# Design review: a minibinder against a 2'-5' RNA ligase family protein from Microbacterium

The target is a 2'-5' RNA ligase family protein from Microbacterium. Every structure and every effect described here was computed; no binding was measured.

Target sequence: MASLRGQQYIVLRPTVAVAAFYESEQSKLLTRLPGSTPHPNTGHVTLRGLYEPDRVHVVRDLIESWADAMTPIDLIVDAIDGFPPPFAVLIARLARTKSLTEAYSSLTELLDATDVRRIGELPLDDWVFHLSIAYASALDEQEWHDVLAASARAVTSSPRERVSSVDFVW

Starting binder sequence: GKTKKELIKEVKELLKKHPDIDSEVLQLDEMTIEELKIAIRLLRQPRRKAGTKFSDYGLNEDDI

In silico complex, binder last:
Amino acid sequence: MASLRGQQYIVLRPTVAVAAFYESEQSKLLTRLPGSTPHPNTGHVTLRGLYEPDRVHVVRDLIESWADAMTPIDLIVDAIDGFPPPFAVLIARLARTKSLTEAYSSLTELLDATDVRRIGELPLDDWVFHLSIAYASALDEQEWHDVLAASARAVTSSPRERVSSVDFVW
Amino acid sequence: GKTKKELIKEVKELLKKHPDIDSEVLQLDEMTIEELKIAIRLLRQPRRKAGTKFSDYGLNEDDI
């Protein structure tokens, strides 16, 4: 990924149990979708999108300082779910652990003190923590309904890991 | 093929090489054989250490 069209993202990247669960689940779900269905290569959890094409280094330094003070974050997968059309995204949904919600809120507080432009930010209570599995917007409404109905479930095994760092992606 | 017990042992040995990973939370007994095999492959690959400060590099991934 060399460019995000002026966008930057702040992401968590699992590396063990959640990453393994994600790869296994994505492989299964893609069998239910057209072979051309776009999807991430690896699982990641987006905390915020930013749009500062001309100030990338300023934003990176800001985020780096915030990340230095961050406590480790508990990631726990609790469901396979989806965002409805027009997005039509199959996701692994995360439990709202204290460390995850506090990281999200502290990032909001940091950004509230700046003029950094944010993409799609929501209040904590409205934000759905997730790993995107497949971008299925090419499906028609019935196809989407059928795939979601076949795929959505509680994940009772609760795959989990603790992450201590963030990636700044641009 | 390897048993689940053997795969868990291999993951534990690999985790010794990654002290930055908090292994206490992982619950290896709850992972499937397929997930354990994937985890072994991931732990053997070159990757950024957990806890490392933010880098100038973007990810080598498709769109987020």

## Round 1: K49A

This mutation replaced a lysine in the binder's loop before its strand with alanine. It ranked better in the predictions and became the best design so far. Neither K49 nor A49 had a lasting contact with the target, so the gain cannot be read from the position itself. The modelled pose did shift, and two neighbouring binder arginines picked up hydrogen bonds: R47 to the target's T15, and R48 to the target's S165. Losing a long, charged side chain that had no partner may have made this easier, but that is only an inference.

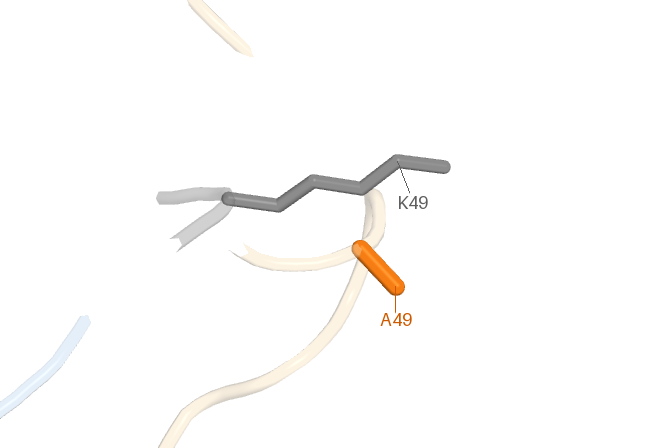
K49A on the binder, with the old side chain in gray and the new one in orange; no target residue (blue) lies close enough to be drawn. Dashes in these pictures mark polar contacts in a single prediction; only those that persist from model to model count as bonds in the text.

## Round 2: G51R/T52E/F54V

Three mutations fell in and beside the binder's strand. Together they brought a predicted loss, so the best design so far stayed as it was. R51, like G51, found no steady partner. T52 had only grazed the target's S164 and S165, whereas E52 reached the target's N41 and T42 and hydrogen-bonded to T42. F54 had been buried against the target's R60, I63, E64, A67 and F168; V54 made only slight contact with R13 and V169. The smaller, non-aromatic valine probably left that pocket poorly filled, though the three changes were not separated.

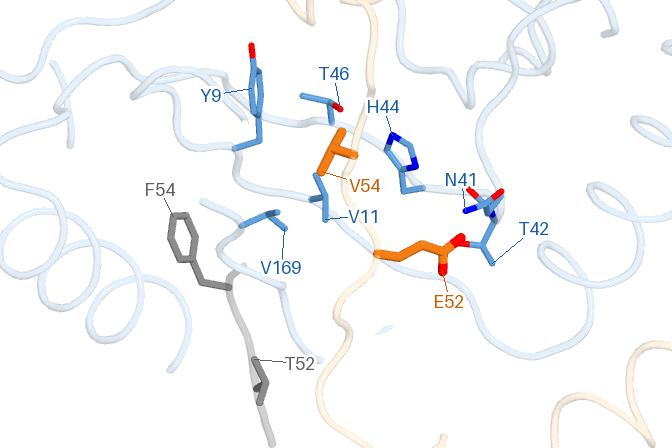
F54V and T52E on the binder, near the target's N41, T42, H44 and V169.

## Round 3: Y57R/E61I

One mutation lay in the binder's strand, the other in the loop after it. The pair was predicted to be beneficial and was carried forward as the best design so far. Y57 had hydrogen-bonded to the target's R13 and D167 and paired through its backbone with F168; R57 kept no steady contact. At position 61, both glutamate and isoleucine rested against the target's L4. Isoleucine is the more natural neighbour for a leucine, which may account for some of the gain, but neither mutation was modelled alone.

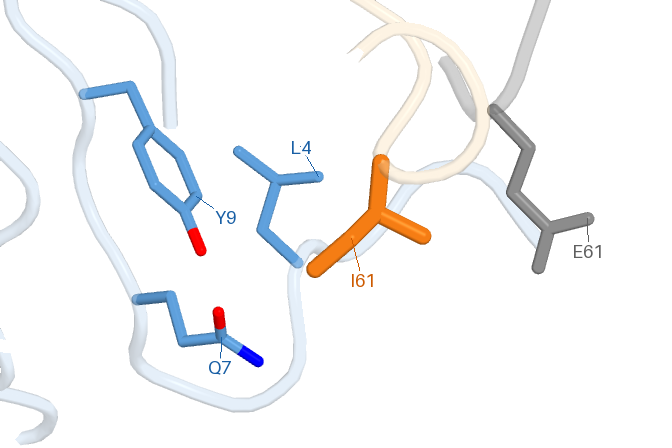
E61I on the binder, beside the target's L4, Q7 and Y9.

## Round 4: R47L/L59A/I64M

These three loop mutations were predicted to impair binding severely, and the best design so far was kept. R47 had hydrogen-bonded to the target's T15, which L47 cannot do through its side chain. L59 had covered the target's R13, H44 and V169; A59 touched L4 instead and paired through its backbone with W170. M64 still lay against Y9 and added V169, but the backbone hydrogen bond from position 64 to Y135 was gone. The lost polar contact and the smaller side chain at 59 are both plausible causes, and this round cannot divide the blame.

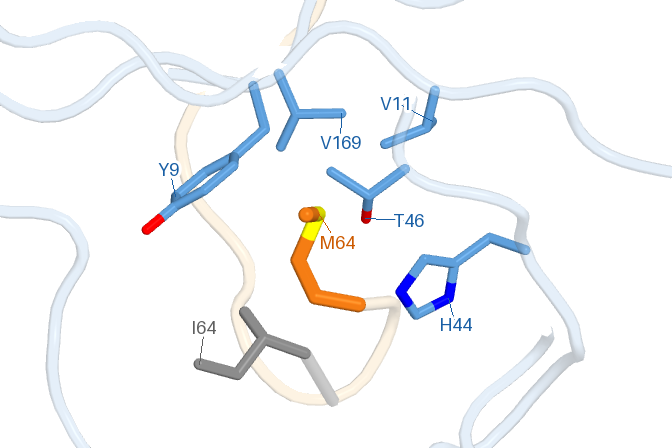
I64M on the binder, near the target's Y9, V11, H44 and V169.

## Round 5: L42Q/D56M

The first mutation sat in the binder's second helix and the second in its strand. Predicted affinity was far lower, and neither was kept. L42 had rested on the target's A19, while D56 had formed a salt bridge with R60 and also lain against F168. The model did not place the variant reliably, so its new contacts cannot be read. Methionine carries no charge to answer R60, and glutamine is a more polar partner for an alanine; either could have contributed.

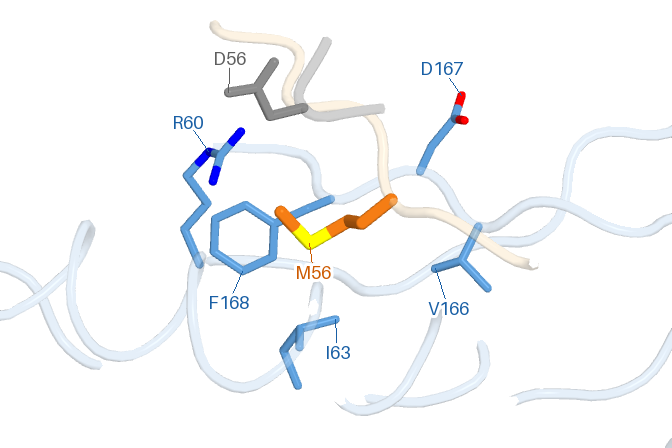
D56M on the binder, facing the target's R60, I63, D167 and F168.

## Round 6: A39K/L59A

A helix mutation was joined here by L59A, already seen in round 4. The combination ranked far worse in the predictions, leaving the best design so far unchanged. A39 had only skimmed the target's A20, and L59 had covered R13, H44 and V169. Again the variant's placement was too uncertain to show what replaced those contacts. Loss of leucine's apolar bulk at 59 would fit both rounds, but a lysine newly placed near A20 is an equally open explanation.

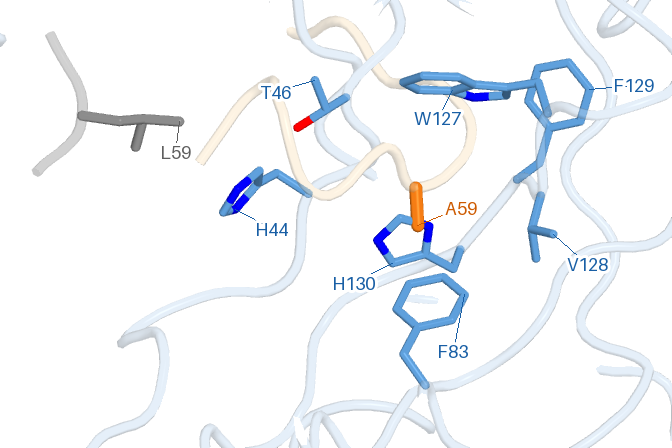
L59A on the binder, near the target's H44, F83, W127 and F129.

## Round 7: Q27N/R41K

Both mutations were conservative, one in a loop and one in the second helix. Together they were predicted to be neutral, and the best design so far stood. Q27 had lain against the target's R160 and hydrogen-bonded to it; the shorter N27 only brushed it. K41 kept the salt bridge that R41 had made with the target's E23. Retaining the positive charge probably helped hold that contact, while the weakened one at R160 carried no visible net cost.

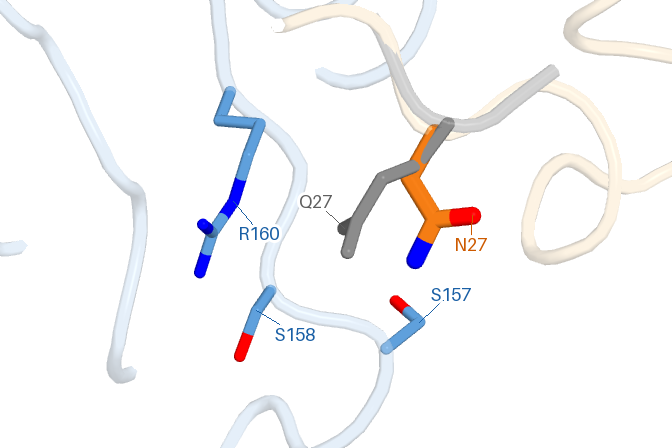
Q27N on the binder, near the target's S157, S158 and R160.

## Round 8: D63L

This single mutation, near the binder's C-terminal end, left predicted affinity about where it was, so it was not adopted. D63 had made a backbone hydrogen bond to the target's H44. L63 kept that bond and added apolar contact with V11, H44 and V169. In exchange, the binder's L59 lost its hold on V169 and I61 moved off L4. The new contacts seem to have been offset by those lost next door.

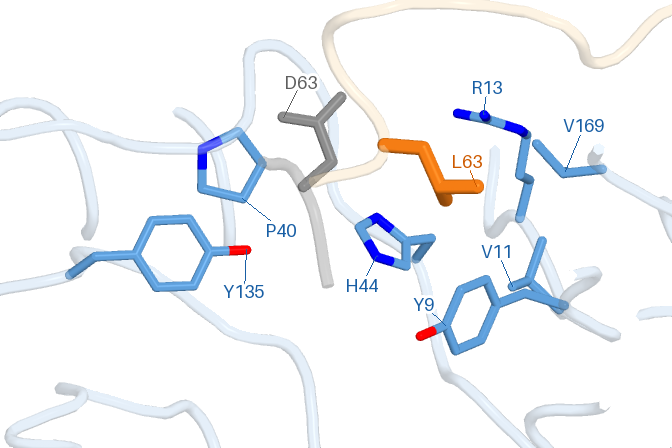
D63L on the binder, near the target's V11, H44, Y135 and V169.

## Round 9: I64S

Only the last residue of the binder changed, from isoleucine to serine. This was predicted to be strongly deleterious, and the best design so far was retained. I64 had rested on the target's Y9 and made a backbone hydrogen bond to Y135; S64 held nothing steadily. The pose moved as well, costing R47 its hydrogen bond to T15 and K53 its contacts with D68. With no other mutation present, the loss traces to this position, probably because serine is too small and polar to replace isoleucine's apolar contact.

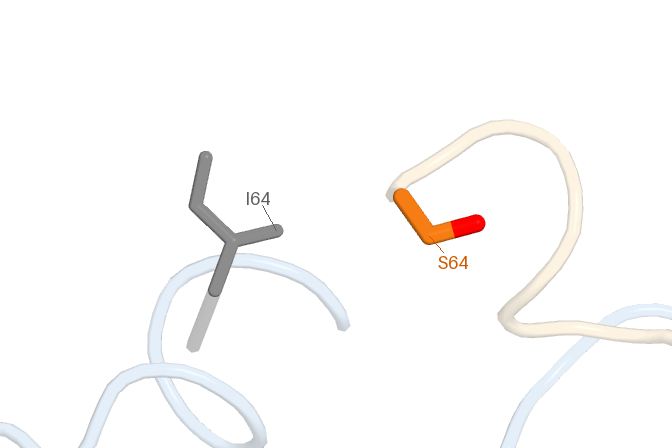
I64S on the binder; no target residue lies close enough to be drawn.

## Round 10: T52K/K53F/G58Y

Three mutations spanned the binder's strand and its approach. They gave a predicted gain and were carried forward together as the new best design so far. The contact pattern moved by one residue. K52 took over what K53 had done, reaching the target's D68 and the backbone of D68 and M70. F53 took the pocket formed by R60, I63, E64, A67 and F168, which F54 had occupied, while F54 turned to S165. G58 had hardly met V169; Y58 lay against it, with backbone hydrogen bonds to S3 and W170. The added aromatic surface is a likely contributor, but the three mutations were not tested apart.

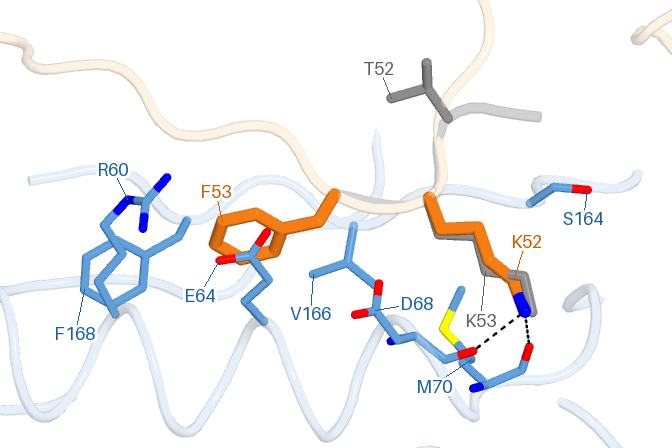
K53F and T52K on the binder, near the target's R60, E64, D68, M70 and F168.

## Round 11: E30Q

This loop mutation removed a negative charge and kept nearly the same shape. It was predicted to be neutral, so the best design so far did not change. Both E30 and Q30 made only marginal contact with the target's S157. With so little interaction in either version, the charge probably had little to act on.

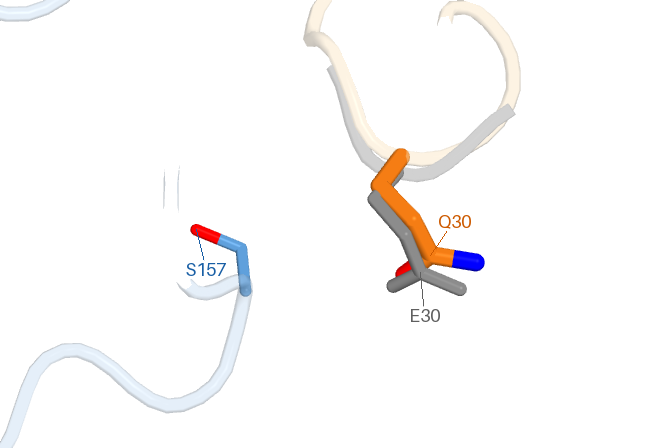
E30Q on the binder, beside the target's S157.

## Round 12: G51R/F53K/I61E

Two mutations lay in or near the strand and one in the loop beyond it. The set was predicted to impair binding greatly and was dropped. K53 returned to the target's D68 and M70, and F54 swung back towards R60, I63 and E64, so an empty pocket does not explain the result. R51 made only faint contact with S165. I61 had rested on Y9, whereas E61 lay against M1; a charge replacing an apolar side chain there may have hurt. The binder's R48 also lost its salt bridge with D167, and the shares of these effects are unknown.

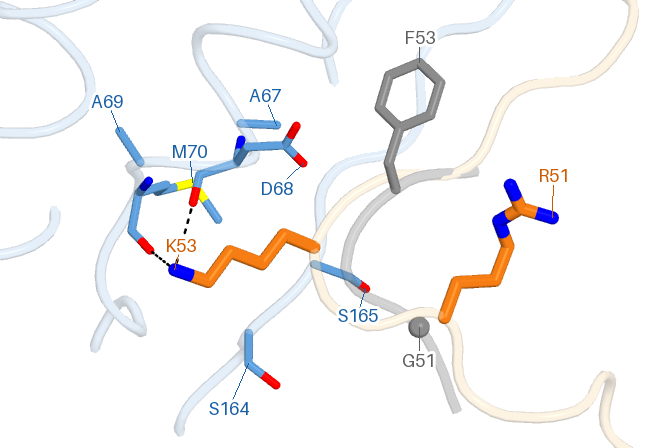
F53K and G51R on the binder, near the target's D68, M70, S164 and S165.

## Round 13: K52P/D56F/I64R

The mutations fell before, within and after the binder's strand. Predicted affinity dropped sharply, and the best design so far remained in place. P52 lost K52's contacts with the target's D68 and M70. F56 moved into the pocket around R60, I63, E64, A67 and F168, displacing F53 from much of it. I64 had covered R13, H44 and V169 and bonded through its backbone to T42; R64 held none of these. Putting a positive charge where isoleucine had sat near R13 is one likely fault among three changes.

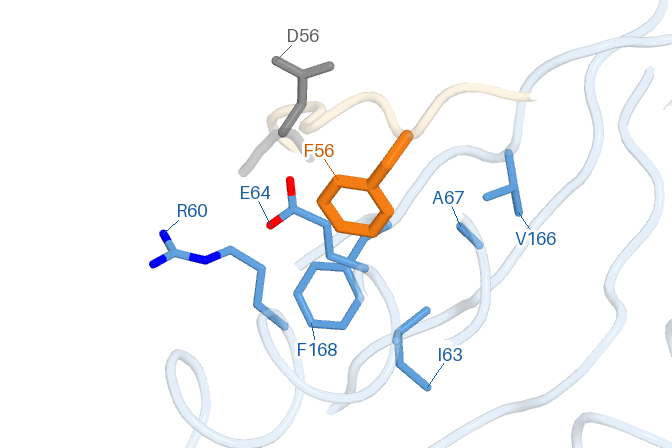
D56F on the binder, at the target's R60, I63, E64, A67 and F168.

## Round 14: R47L/S55W

R47L appeared again, this time with a much larger side chain in the strand. The pair ranked far worse in the predictions and was not kept. L47 once more lacked the hydrogen bond to the target's T15. W55 still lay against R60 and F168, as S55 had, but lost the hydrogen bond to W170. The loss of two polar contacts is a reasonable explanation, although the two positions cannot be judged separately.

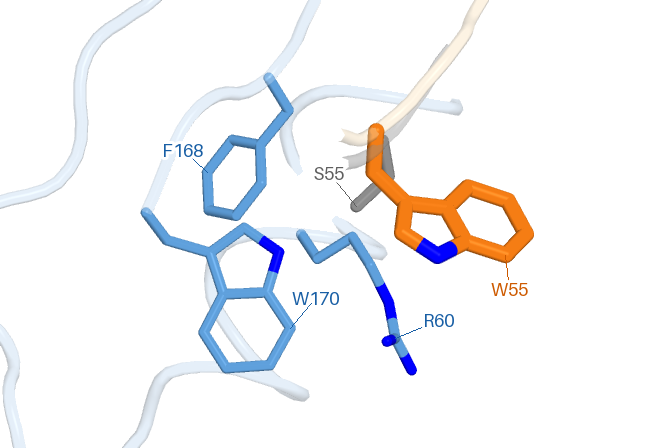
S55W on the binder, near the target's R60, F168 and W170.

## Round 15: F53N/I61F/D63G

One strand mutation came with two in the following loop. A large predicted loss followed, and the best design so far was unchanged. F53 had filled the pocket of R60, I63, E64, A67 and F168; N53 had no steady contact. F61 kept Y9 and added V11 and H44, while position 63 made only light contact before and after. The small, polar asparagine is the likeliest weak point, since nothing in the contacts shows another residue taking over the pocket.

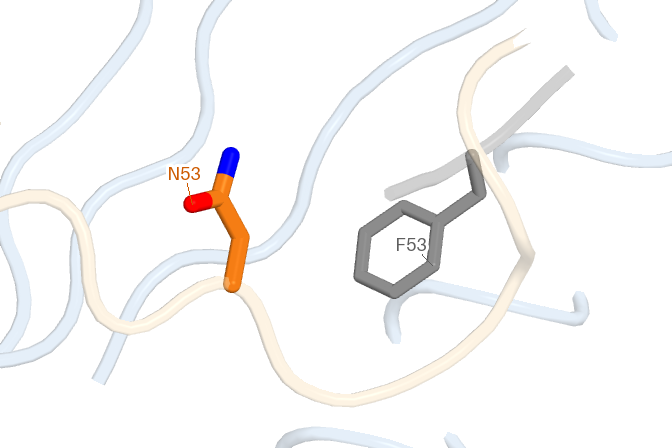
F53N on the binder; no target residue lies close enough to be drawn.

## Round 16: Q27Y/G51N

Both mutations were in loops. The pair was predicted to be deleterious, though not drastically, and was not carried forward. Y27 still lay against the target's R160 but lost Q27's hydrogen bond to it. N51, like G51, only grazed S164 and S165. Some contacts made elsewhere by R57, I61 and I64 also disappeared. The lost hydrogen bond may matter, but N27 had weakened the same contact without a predicted penalty, so it is not a full explanation.

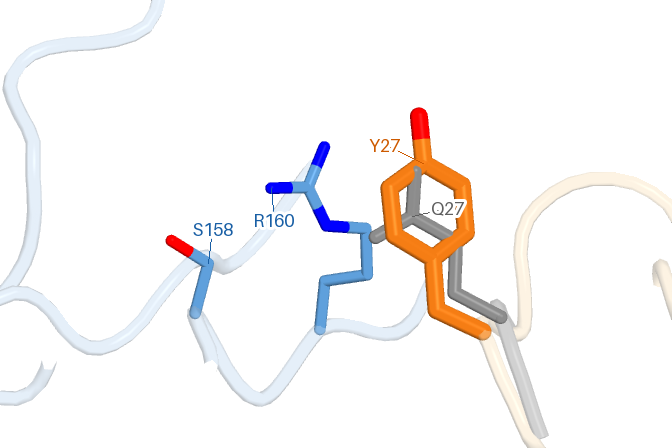
Q27Y on the binder, near the target's S158 and R160.

## Round 17: I38L/F54W

A helix mutation was paired with one in the strand, and the result was a predicted loss. The best design so far stood. L38 kept I38's contacts with the target's A20, E23 and S24. W54 kept the backbone pairing with V166 and F168 but no longer lay against S165. Tryptophan's extra bulk may fit poorly there, though the contacts alone do not settle it.

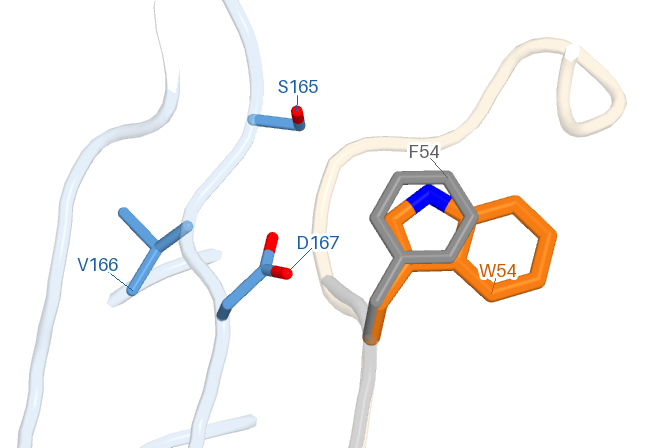
F54W on the binder, near the target's S165, V166 and D167.

## The overall best design

The best design overall is the one from round 10, carrying K49A, T52K, K53F, Y57R, G58Y and E61I. It is predicted to bind far better than the starting binder.

Final binder sequence: GKTKKELIKEVKELLKKHPDIDSEVLQLDEMTIEELKIAIRLLRQPRRAAGKFFSDRYLNIDDI

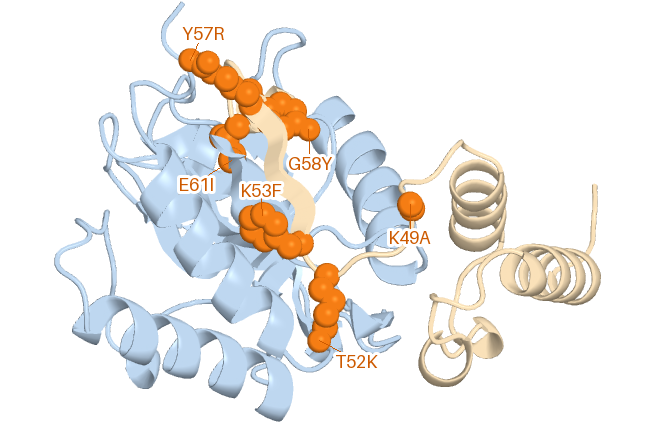
The whole final complex, with the target in pale blue, the binder in pale orange, and the side chains that differ from the start as orange spheres.

## What this target wants from a binder

The predictions favor a binder strand lined up with the target's V166–W170 strand, with an aromatic side chain in the pocket made by R60, I63, E64, A67 and F168. Phenylalanine at 53 filled it in the best design; asparagine there came with a large predicted loss. Filling the pocket is not enough, however, as rounds 12 and 13 showed. Phenylalanine is also the favored choice at 54, where valine and tryptophan both appeared in weaker combinations.

Position 64 gives the clearest lesson: keep isoleucine. Serine alone was strongly unfavorable, and methionine and arginine both appeared in far weaker sets. Leucine at 59 also looks worth keeping, since alanine accompanied large predicted losses twice, never alone. Isoleucine at 61 is favored over glutamate, with the same caution about combined mutations.

Among polar positions, the predictions favor lysine at 52 to meet D68, arginine at 47 to reach T15, and aspartate at 56. Replacements at all three came only in losing groups. At 41, either positive side chain can pair with E23. Tyrosine at 58 belongs to the best design, but its own share is unknown.

Positions 30 and 63 tolerated E30Q and D63L without predicted benefit, so they offer little reason for change. What to avoid is small or polar side chains in the apolar contacts, and charge at position 64.